A phenylalanine held between an aspartate and a proline, in a loop, is the landmark of this site on the DNA polymerase sliding clamp from Syntrophoarchaeum. Sliding clamps are rings that encircle DNA and hold polymerases on it.

Target sequence (possibly one domain of the protein): MLRRMMMFKSSIRTSVLRGAIDALLAVVDEARFNLKPDGVSVRAVDAANVAMVNLELSNSAFDTYSVDKDITIGLDLTKFLDLLKMGNPDSECEMVLQDSSRLKIKMGSLNYHISLLEPSTIKREPKVPEIELPGEVILKGADFRQGIKAAEAIGDYLVIGIETKPQEVFFMEAEGDVDKVRLELSRDDLFSISVVGEEYVRSMFSIEYLKEMGRVIAGADEVKLRIGNDFPIDISFRLGEGHVRYLLAPRIEAD

The binder is a 65-residue minibinder, and it is the first baseline.

Starting design: MKKALEKIERLKKKKLSPRNKRRLKVLEKYYDEVEEDGEYGEEEIFPLKFFLKLLEIIEKEAEKQ

The two are predicted to dock like this:
Amino acid sequence: MLRRMMMFKSSIRTSVLRGAIDALLAVVDEARFNLKPDGVSVRAVDAANVAMVNLELSNSAFDTYSVDKDITIGLDLTKFLDLLKMGNPDSECEMVLQDSSRLKIKMGSLNYHISLLEPSTIKREPKVPEIELPGEVILKGADFRQGIKAAEAIGDYLVIGIETKPQEVFFMEAEGDVDKVRLELSRDDLFSISVVGEEYVRSMFSIEYLKEMGRVIAGADEVKLRIGNDFPIDISFRLGEGHVRYLLAPRIEAD
Amino acid sequence: MKKALEKIERLKKKKLSPRNKRRLKVLEKYYDEVEEDGEYGEEEIFPLKFFLKLLEIIEKEAEKQ
């Protein structure tokens, strides 16, 4: 029996992989992929150091999944997504890594070999210190996207926060030269809402970043936001079989 | 990282707006956790650029007082 020297071999539904890659493209166009026995992970920061994306695909998201030891590969996400769009979304995407420079991909009758990027040419994975945030809200992904879309027509920045008096209200607010929009969701409109240790939380963010993330988030049944005062927002959700987390630094206004 | 914490301690002694006092408390917690880690260089830590900019703004506003 010929022993194949395969470093990595997997099979996953094409639509699942496309969704995961699309989520990464909201922040970066190339990334390091960590292939481990427990699954695939990515952690990447955009060139401006304003946004971070973390993707986790458990090995259970795959129909087959085999890797003997940890492997890191680099991928051009735009090329990879374009390739994945050529296949039937309901088909299986088979991936085989026989060496560190090329990835073999099969989708039905389509067979591809794509060149990998050298991981050292891709920005290093960030360390993100763990900081507890006072505000938390869980809402529909579509409702979060709605607030972003409404604000796109108004200005460049969106304030996101939670007020507690007289009652807990999640809000998204944008103000332009002459126009203003405010979306408000009360406890009855949300899966959960809380603020611990503060009377309110609010931070301001670039709509340019939020609109890219919002398009991905709209497909999520639930999104969890963790919010502080003048602090990066933590946005986490499931997208099919994948778990996605965005961290977005706020715009800071001087007094 | 050590320089940022020293600057934070100095700024805590100055008269700051309530907003900048809250910002400074968050910055202190952030840099304490980063320093405790010790494994990563400054460029590997996210969102360090944001926190450095925030510290700069607080310092400039304190000087105007």

The structures and binding outcomes here are all computed by a prediction model; none is measured. In the starting model, the binder's helix 2, the loop after it and helix 3 cover the target's Phe231. Around that residue lie greasy target residues (Pro129, Ile131, Pro232, Ile252) and charged ones (Arg124, Lys127, Glu132, Glu198, Asp230). Each variant below is compared with the baseline of the moment, which changes only when a variant is predicted to beat it.

What does the variant Phe51Met do, on the binder's helix 3?

Result: It is expected to be a stronger binder, and it becomes the baseline. Phe51 packs against the target's Phe231; Met51 keeps that contact and adds Ile131. Nearby, binder Lys29 now forms a salt bridge with the target's Glu132. Methionine is greasy but flexible, which may help it reach both residues.

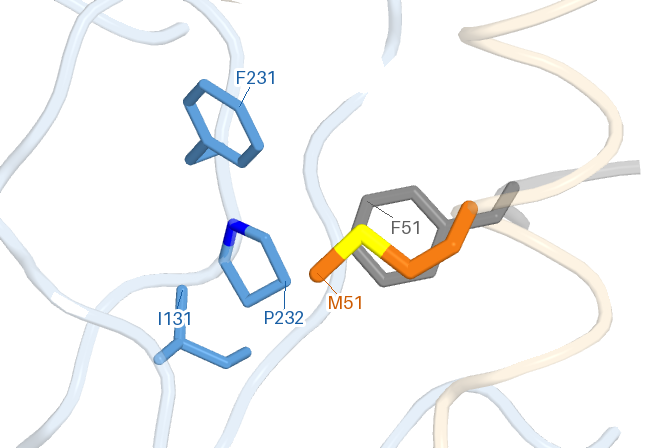
Close-up of Phe51Met, with the old side chain gray, the new one orange and the target's Ile131, Phe231 and Pro232 blue. Here and below, any dashes link polar atoms that lie close in one sampled model; some don't hold up in repeat predictions, and the text doesn't count them.

Pro47 sits in the binder's loop, just before helix 3. How does Pro47Gln fare?

Result: Computed binding goes down, so the baseline stays. Pro47 packs on the target's Ile131, whereas Gln47 turns to Pro232 and Ala249. Met51 also loses Ile131, and Lys29 no longer packs on Glu132. Polar glutamine is probably a poorer partner for this greasy surface.

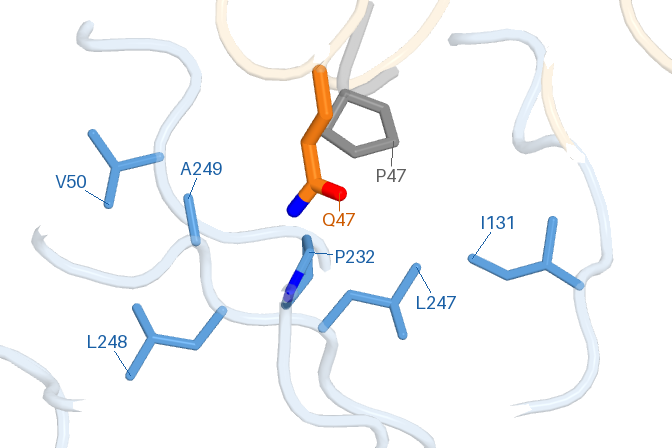
Close-up of Pro47Gln near the target's Ile131, Pro232 and Ala249.

Can a charged residue at the start of helix 2 be replaced by a greasy one, as in Arg19Leu?

Result: Yes, with a predicted gain, and Leu19 joins the baseline. Arg19 has a salt bridge with the target's Asp230; Leu19 gives it up and packs on Asn229. The loss may be tolerable because binder Arg23 still pairs with Asp230.

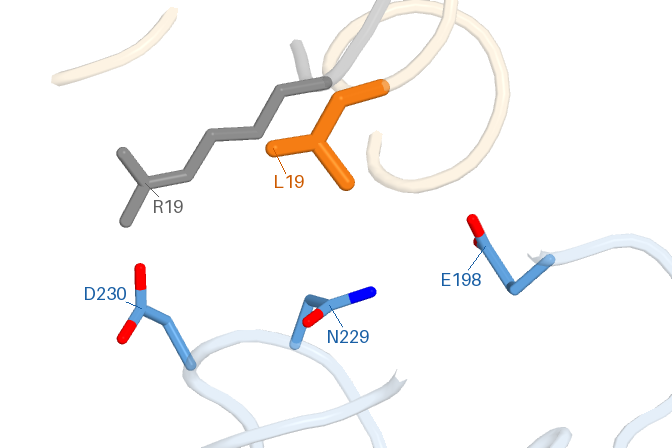
Close-up of Arg19Leu beside the target's Glu198, Asn229 and Asp230.

Two substitutions come together next: Val26Met on helix 2 plus Phe46Pro in the loop. What is the effect?

Result: This variant is predicted to bind far worse, and the baseline is unchanged. Met26 still packs on the target's Phe231, as Val26 does. Phe46, however, fills a pocket formed by the target's Val45, Asn49, Val50, Ala51, Met52 and Leu247, and Pro46 loses all of that packing. The binder also shifts in the model. Losing a large aromatic side chain is a plausible cause, though the pair is not tested separately.

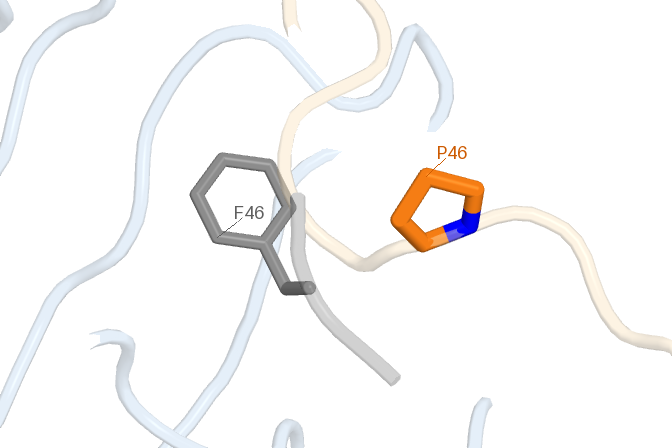
Close-up of Phe46Pro, the old binder laid onto the new pose, with no target residue close enough to be drawn.

What follows from Glu44Met, in the loop?

Result: A large predicted loss; Glu44 stays in the baseline. Glu44 forms a salt bridge with the target's Arg124. Met44 only packs against that arginine, although the backbone pairing with Lys127 survives. The likely reason is charge: methionine cannot answer the arginine's positive one.

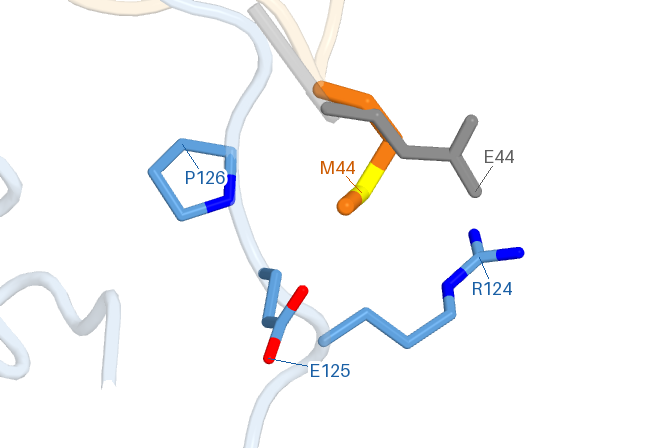
Close-up of Glu44Met near the target's Arg124, Glu125 and Pro126.

Would a bigger, aromatic side chain do well next door, in Ile45Tyr?

Result: It is expected to be a weaker binder, and the baseline holds. Ile45 packs on the target's Pro129; Tyr45 keeps this and adds Lys127, but binder Tyr40 loses its own packing on Lys127. One contact seems to be traded for another, and tyrosine's extra bulk may disturb the loop.

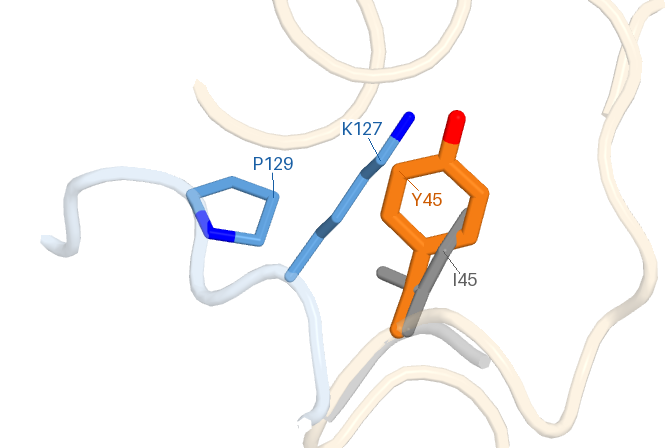
Close-up of Ile45Tyr with the target's Lys127 and Pro129.

How does Arg23Tyr on helix 2 plus Pro47Met in the loop compare with the baseline?

Result: Computed binding goes down sharply, and neither substitution is kept. Arg23 pairs with the target's Asp230, packs on Phe231 and hydrogen-bonds to the backbone of Asn229. Tyr23 has none of these and only grazes residues 131 to 134. Met47 leaves Ile131 for Val128 and Pro129, and the whole pose moves. Loss of the positive charge facing Asp230 probably matters, but the two changes cannot be told apart.

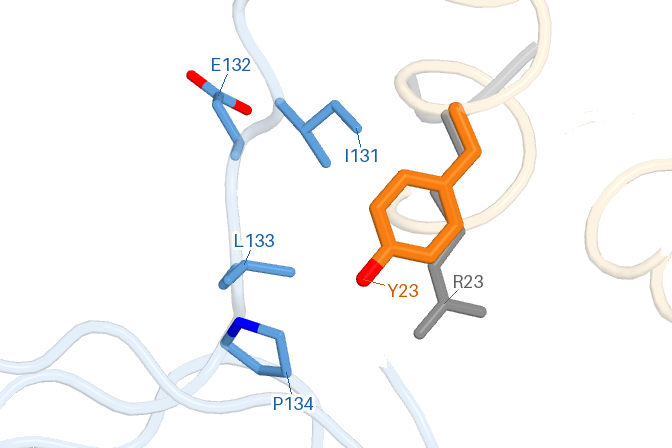
Close-up of Arg23Tyr, the old binder laid onto the new pose, with the target's Ile131, Glu132, Leu133 and Pro134.

Suppose helix 2 takes on two acidic residues, Val26Asp plus Lys29Glu. What then?

Result: The variant is predicted to bind far worse, leaving the baseline as it was. Asp26 still touches the target's Phe231, but Glu29 keeps no steady contact where Lys29 had a salt bridge with Glu132. Like charges repel, so a glutamate facing Glu132 is a likely problem; how much Asp26 adds is unknown.

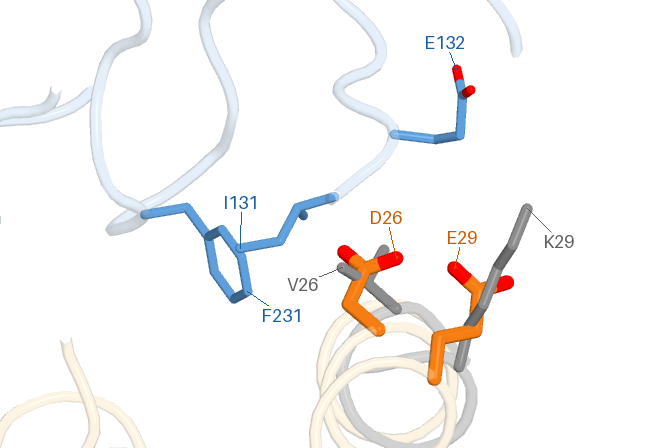
Close-up of Val26Asp plus Lys29Glu near the target's Ile131, Glu132 and Phe231.

Is there room for a long, charged side chain on helix 3, in Phe50Arg?

Result: There is a predicted loss, and Phe50 remains. Phe50 packs on the target's Pro232, Ala249, Pro250 and Ile252; Arg50 reaches only Val50. Contacts made by helix 2 to Gly197 and Asn229 also disappear. A charged side chain is presumably a poor match for so greasy a patch.

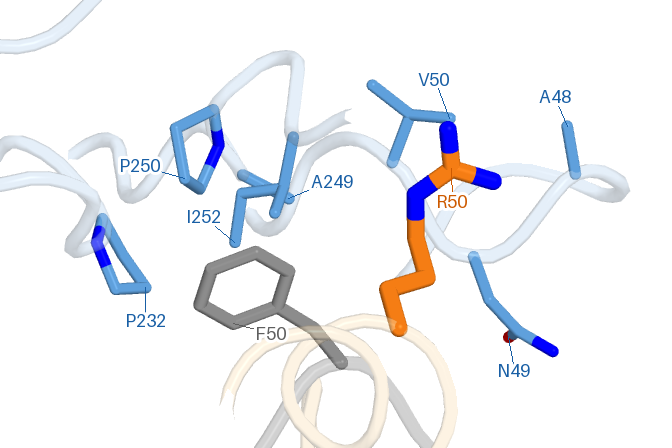
Close-up of Phe50Arg around the target's Val50, Pro232, Ala249, Pro250 and Ile252.

On helix 2, Arg22Met is paired with Glu33Gln. Which way does binding move?

Result: Down, by the model's estimate, so the baseline stands. Arg22 has a salt bridge with the target's Glu198 and a hydrogen bond to the backbone of Gly197; Met22 merely packs on both. Gln33 keeps its side-chain bond to the backbone of Glu130 but loses its own backbone's bond to Lys127. The drop belongs to the pair, not clearly to either member.

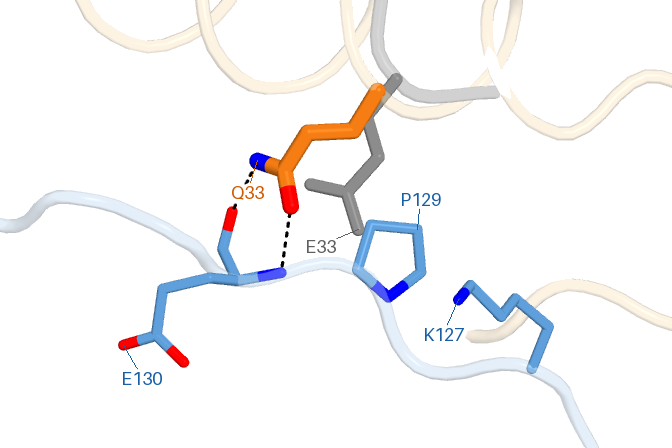
Close-up of Glu33Gln near the target's Lys127, Pro129 and Glu130.

What about two milder changes, Lys29Arg on helix 2 plus Ile45Thr in the loop?

Result: This variant is expected to be a weaker binder and is not adopted. Arg29 keeps the salt bridge with the target's Glu132, and Thr45 still packs on Pro129. The listed contacts therefore do not explain the loss. Threonine is smaller and more polar than isoleucine, which may weaken the packing.

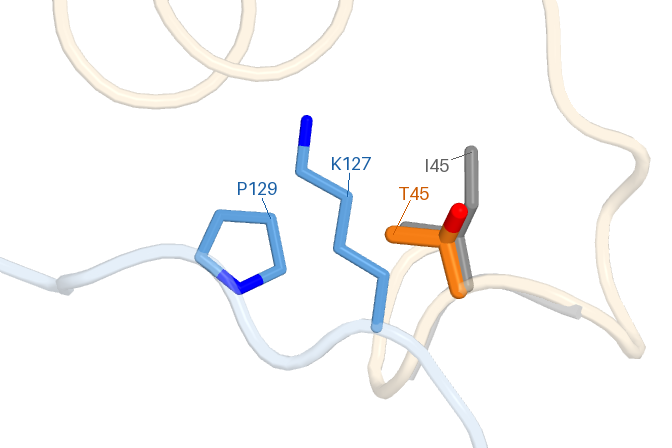
Close-up of Ile45Thr with the target's Lys127 and Pro129.

Glu44Tyr in the loop is now combined with Phe50Arg on helix 3. Does the model favor it?

Result: No; the predicted loss is large, and the baseline is kept. The model does not settle on a placement it trusts, so the new contacts cannot be read. What is given up is the salt bridge from Glu44 to the target's Arg124 and the greasy packing of Phe50. Phe50Arg alone is already predicted to be worse, but the share due to Tyr44 is unresolved.

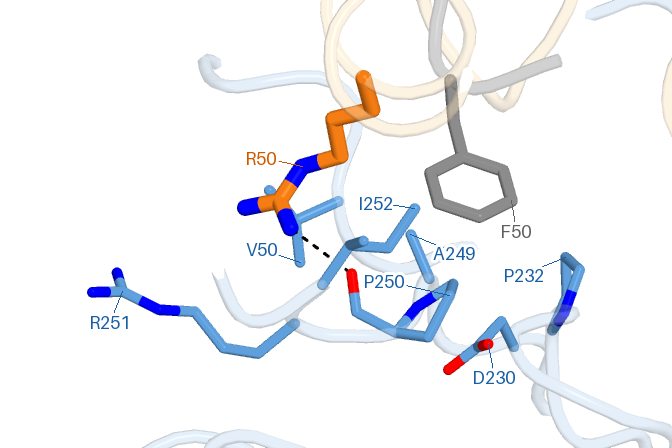
Close-up of Phe50Arg near the target's Pro232, Ala249, Pro250 and Ile252.

Two loop residues away from the target change together in Lys14Met plus Gly38Lys. Can that matter?

Result: It can: computed binding goes up, and both substitutions enter the baseline. Neither position touches the target steadily before or after, and binder Asp37 even loses its salt bridge with the target's Lys127. The contacts leave this gain unexplained.

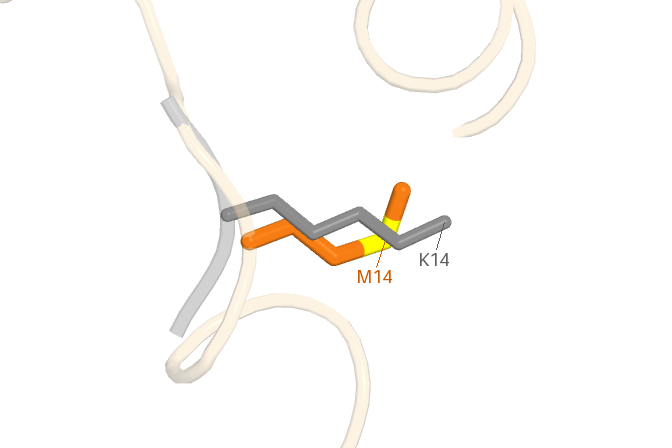
Close-up of Lys14Met, with no target residue close enough to be drawn.

What does Leu54Tyr do in the middle of helix 3?

Result: It is predicted to bind far worse, so Leu54 stays. Yet Tyr54 keeps the packing of Leu54 on the target's Phe231 and Ile252, and adds Asp230 and a side-chain hydrogen bond to the backbone of Asn229. More contacts do not mean better predicted binding here. Tyrosine's size may strain the surrounding fit, though the contacts do not show it.

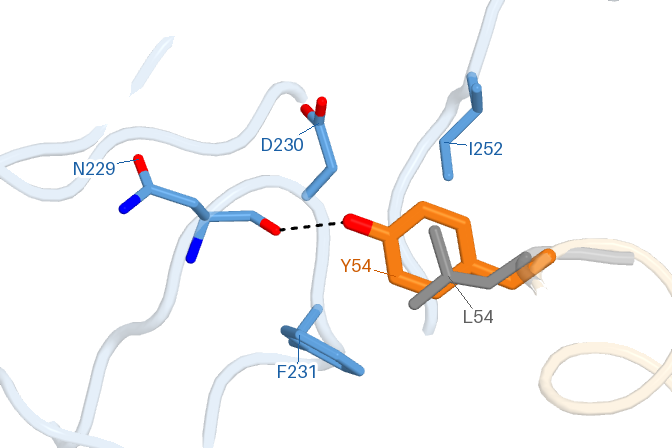
Close-up of Leu54Tyr near the target's Asn229, Asp230, Phe231 and Ile252.

How does a shorter list of charges on helix 2 fare, with Arg23Lys plus Glu33Gln?

Result: A predicted gain, and both substitutions are carried forward. Lys23 keeps the salt bridge with the target's Asp230 and the packing on Phe231, exchanging a hydrogen bond to the backbone of Asn229 for packing on that residue. Gln33 keeps its bonds to Lys127 and Glu130 and also packs on Glu130. The salt bridge between Asp37 and Lys127 returns. Credit cannot be divided between the two.

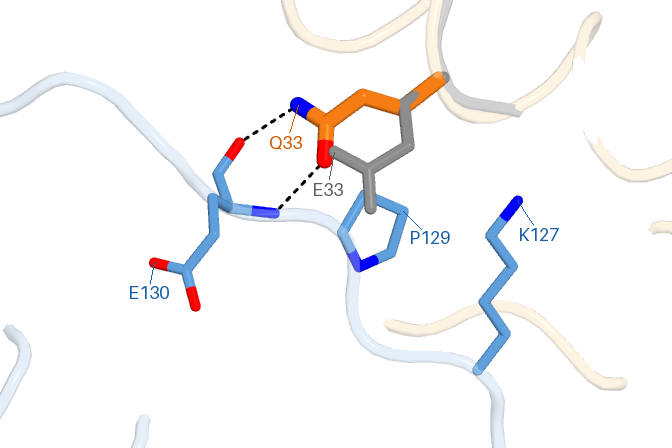
Close-up of Glu33Gln with the target's Lys127, Pro129 and Glu130.

Arg22Leu removes a charge from helix 2. What is the consequence?

Result: Computed binding stays level, and the baseline keeps Arg22. Leu22 loses the salt bridge with the target's Glu198 and the hydrogen bond to the backbone of Gly197, but still packs on Glu198. Those polar contacts seem to add little to the prediction, perhaps because they are replaceable by packing.

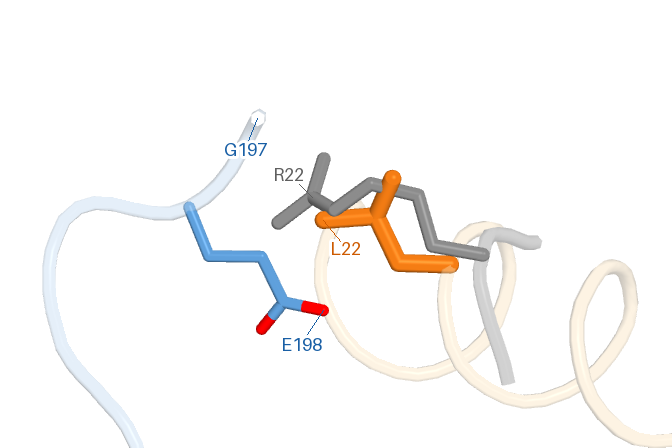
Close-up of Arg22Leu beside the target's Gly197 and Glu198.

Does it help to restore the acid with Gln33Glu, plus Lys60Arg on helix 3?

Result: The variant is predicted to bind about as well as the baseline, which does not change. Glu33 keeps the bonds to the target's Lys127 and Glu130 but no longer packs on Glu130; Arg60 just grazes Ala254. With so little altered, an even result is unsurprising.

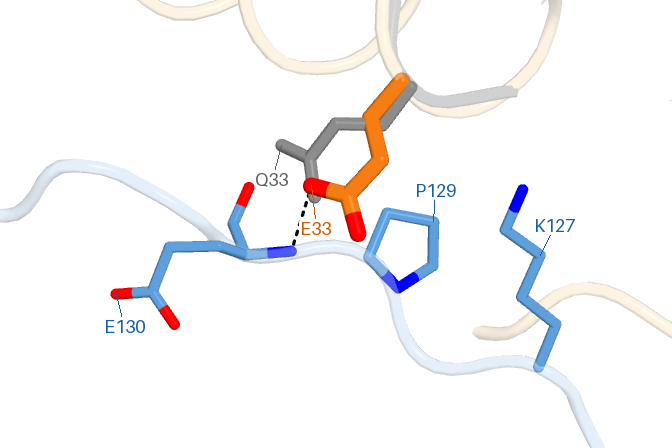
Close-up of Gln33Glu near the target's Lys127, Pro129 and Glu130.

Finally for these positions, what of Tyr40Phe in the loop plus Ile57Val on helix 3?

Result: No real difference is predicted, and the baseline stays. Phe40 packs on the target's Lys127 just as Tyr40 does, so the hydroxyl appears dispensable. Val57, being smaller, has only a light touch on Ile252 and Ala254.

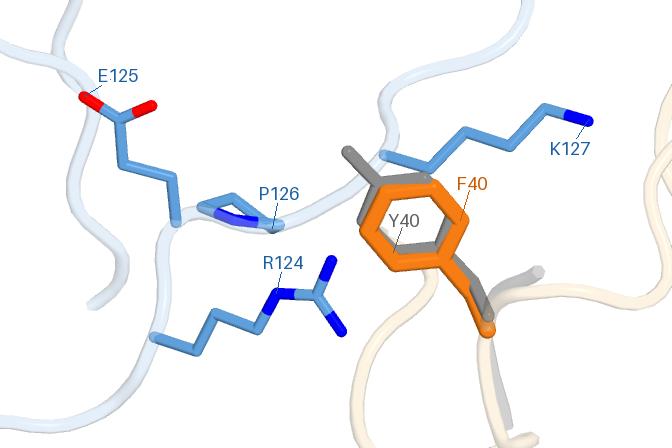
Close-up of Tyr40Phe near the target's Arg124, Glu125, Pro126 and Lys127.

The overall best is the baseline set by Arg23Lys plus Glu33Gln. It differs from the starting design by Lys14Met, Arg19Leu, Arg23Lys, Glu33Gln, Gly38Lys and Phe51Met, and is predicted to bind far better.

Final design: MKKALEKIERLKKMKLSPLNKRKLKVLEKYYDQVEEDKEYGEEEIFPLKFMLKLLEIIEKEAEKQ

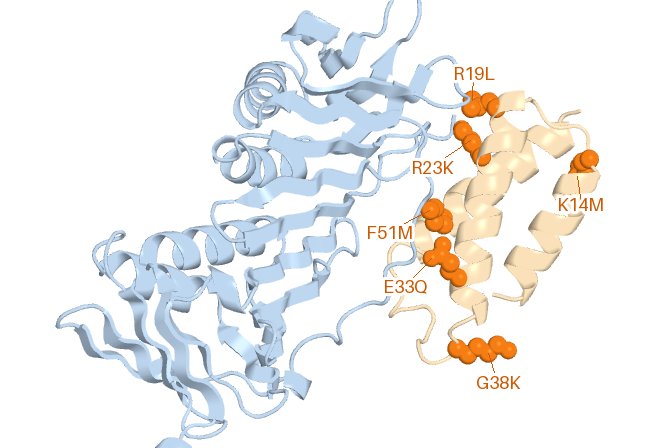
The whole final complex, target pale blue and binder pale orange, with the side chains that differ from the start as orange spheres.

What does this target want from a binder? The predictions favor a greasy core with well-placed charges at its rim. On helix 3, position 50 wants a large greasy side chain against Pro232, Ala249, Pro250 and Ile252, and arginine is to be avoided. Position 51 favors methionine over phenylalanine, and position 54 favors leucine over tyrosine. In the loop, phenylalanine at 46 fills the target's pocket; proline there comes with a large predicted loss, though in a pair. Isoleucine at 45 and proline at 47 look better than the alternatives tried, some of which were tested only in pairs.

Among the charges, the clearest need is an acid at 44 to meet the target's Arg124. A positive residue at 23, facing Asp230, and another at 29, facing Glu132, also look wise, though the evidence comes from paired substitutions. Other polar contacts matter less: leucine is favored over arginine at 19 and matches it at 22, while glutamate and glutamine at 33 appear nearly interchangeable. Two cautions remain. Extra contacts do not guarantee a better prediction, as Leu54Tyr shows, and changes away from the interface can matter for reasons the contacts do not reveal.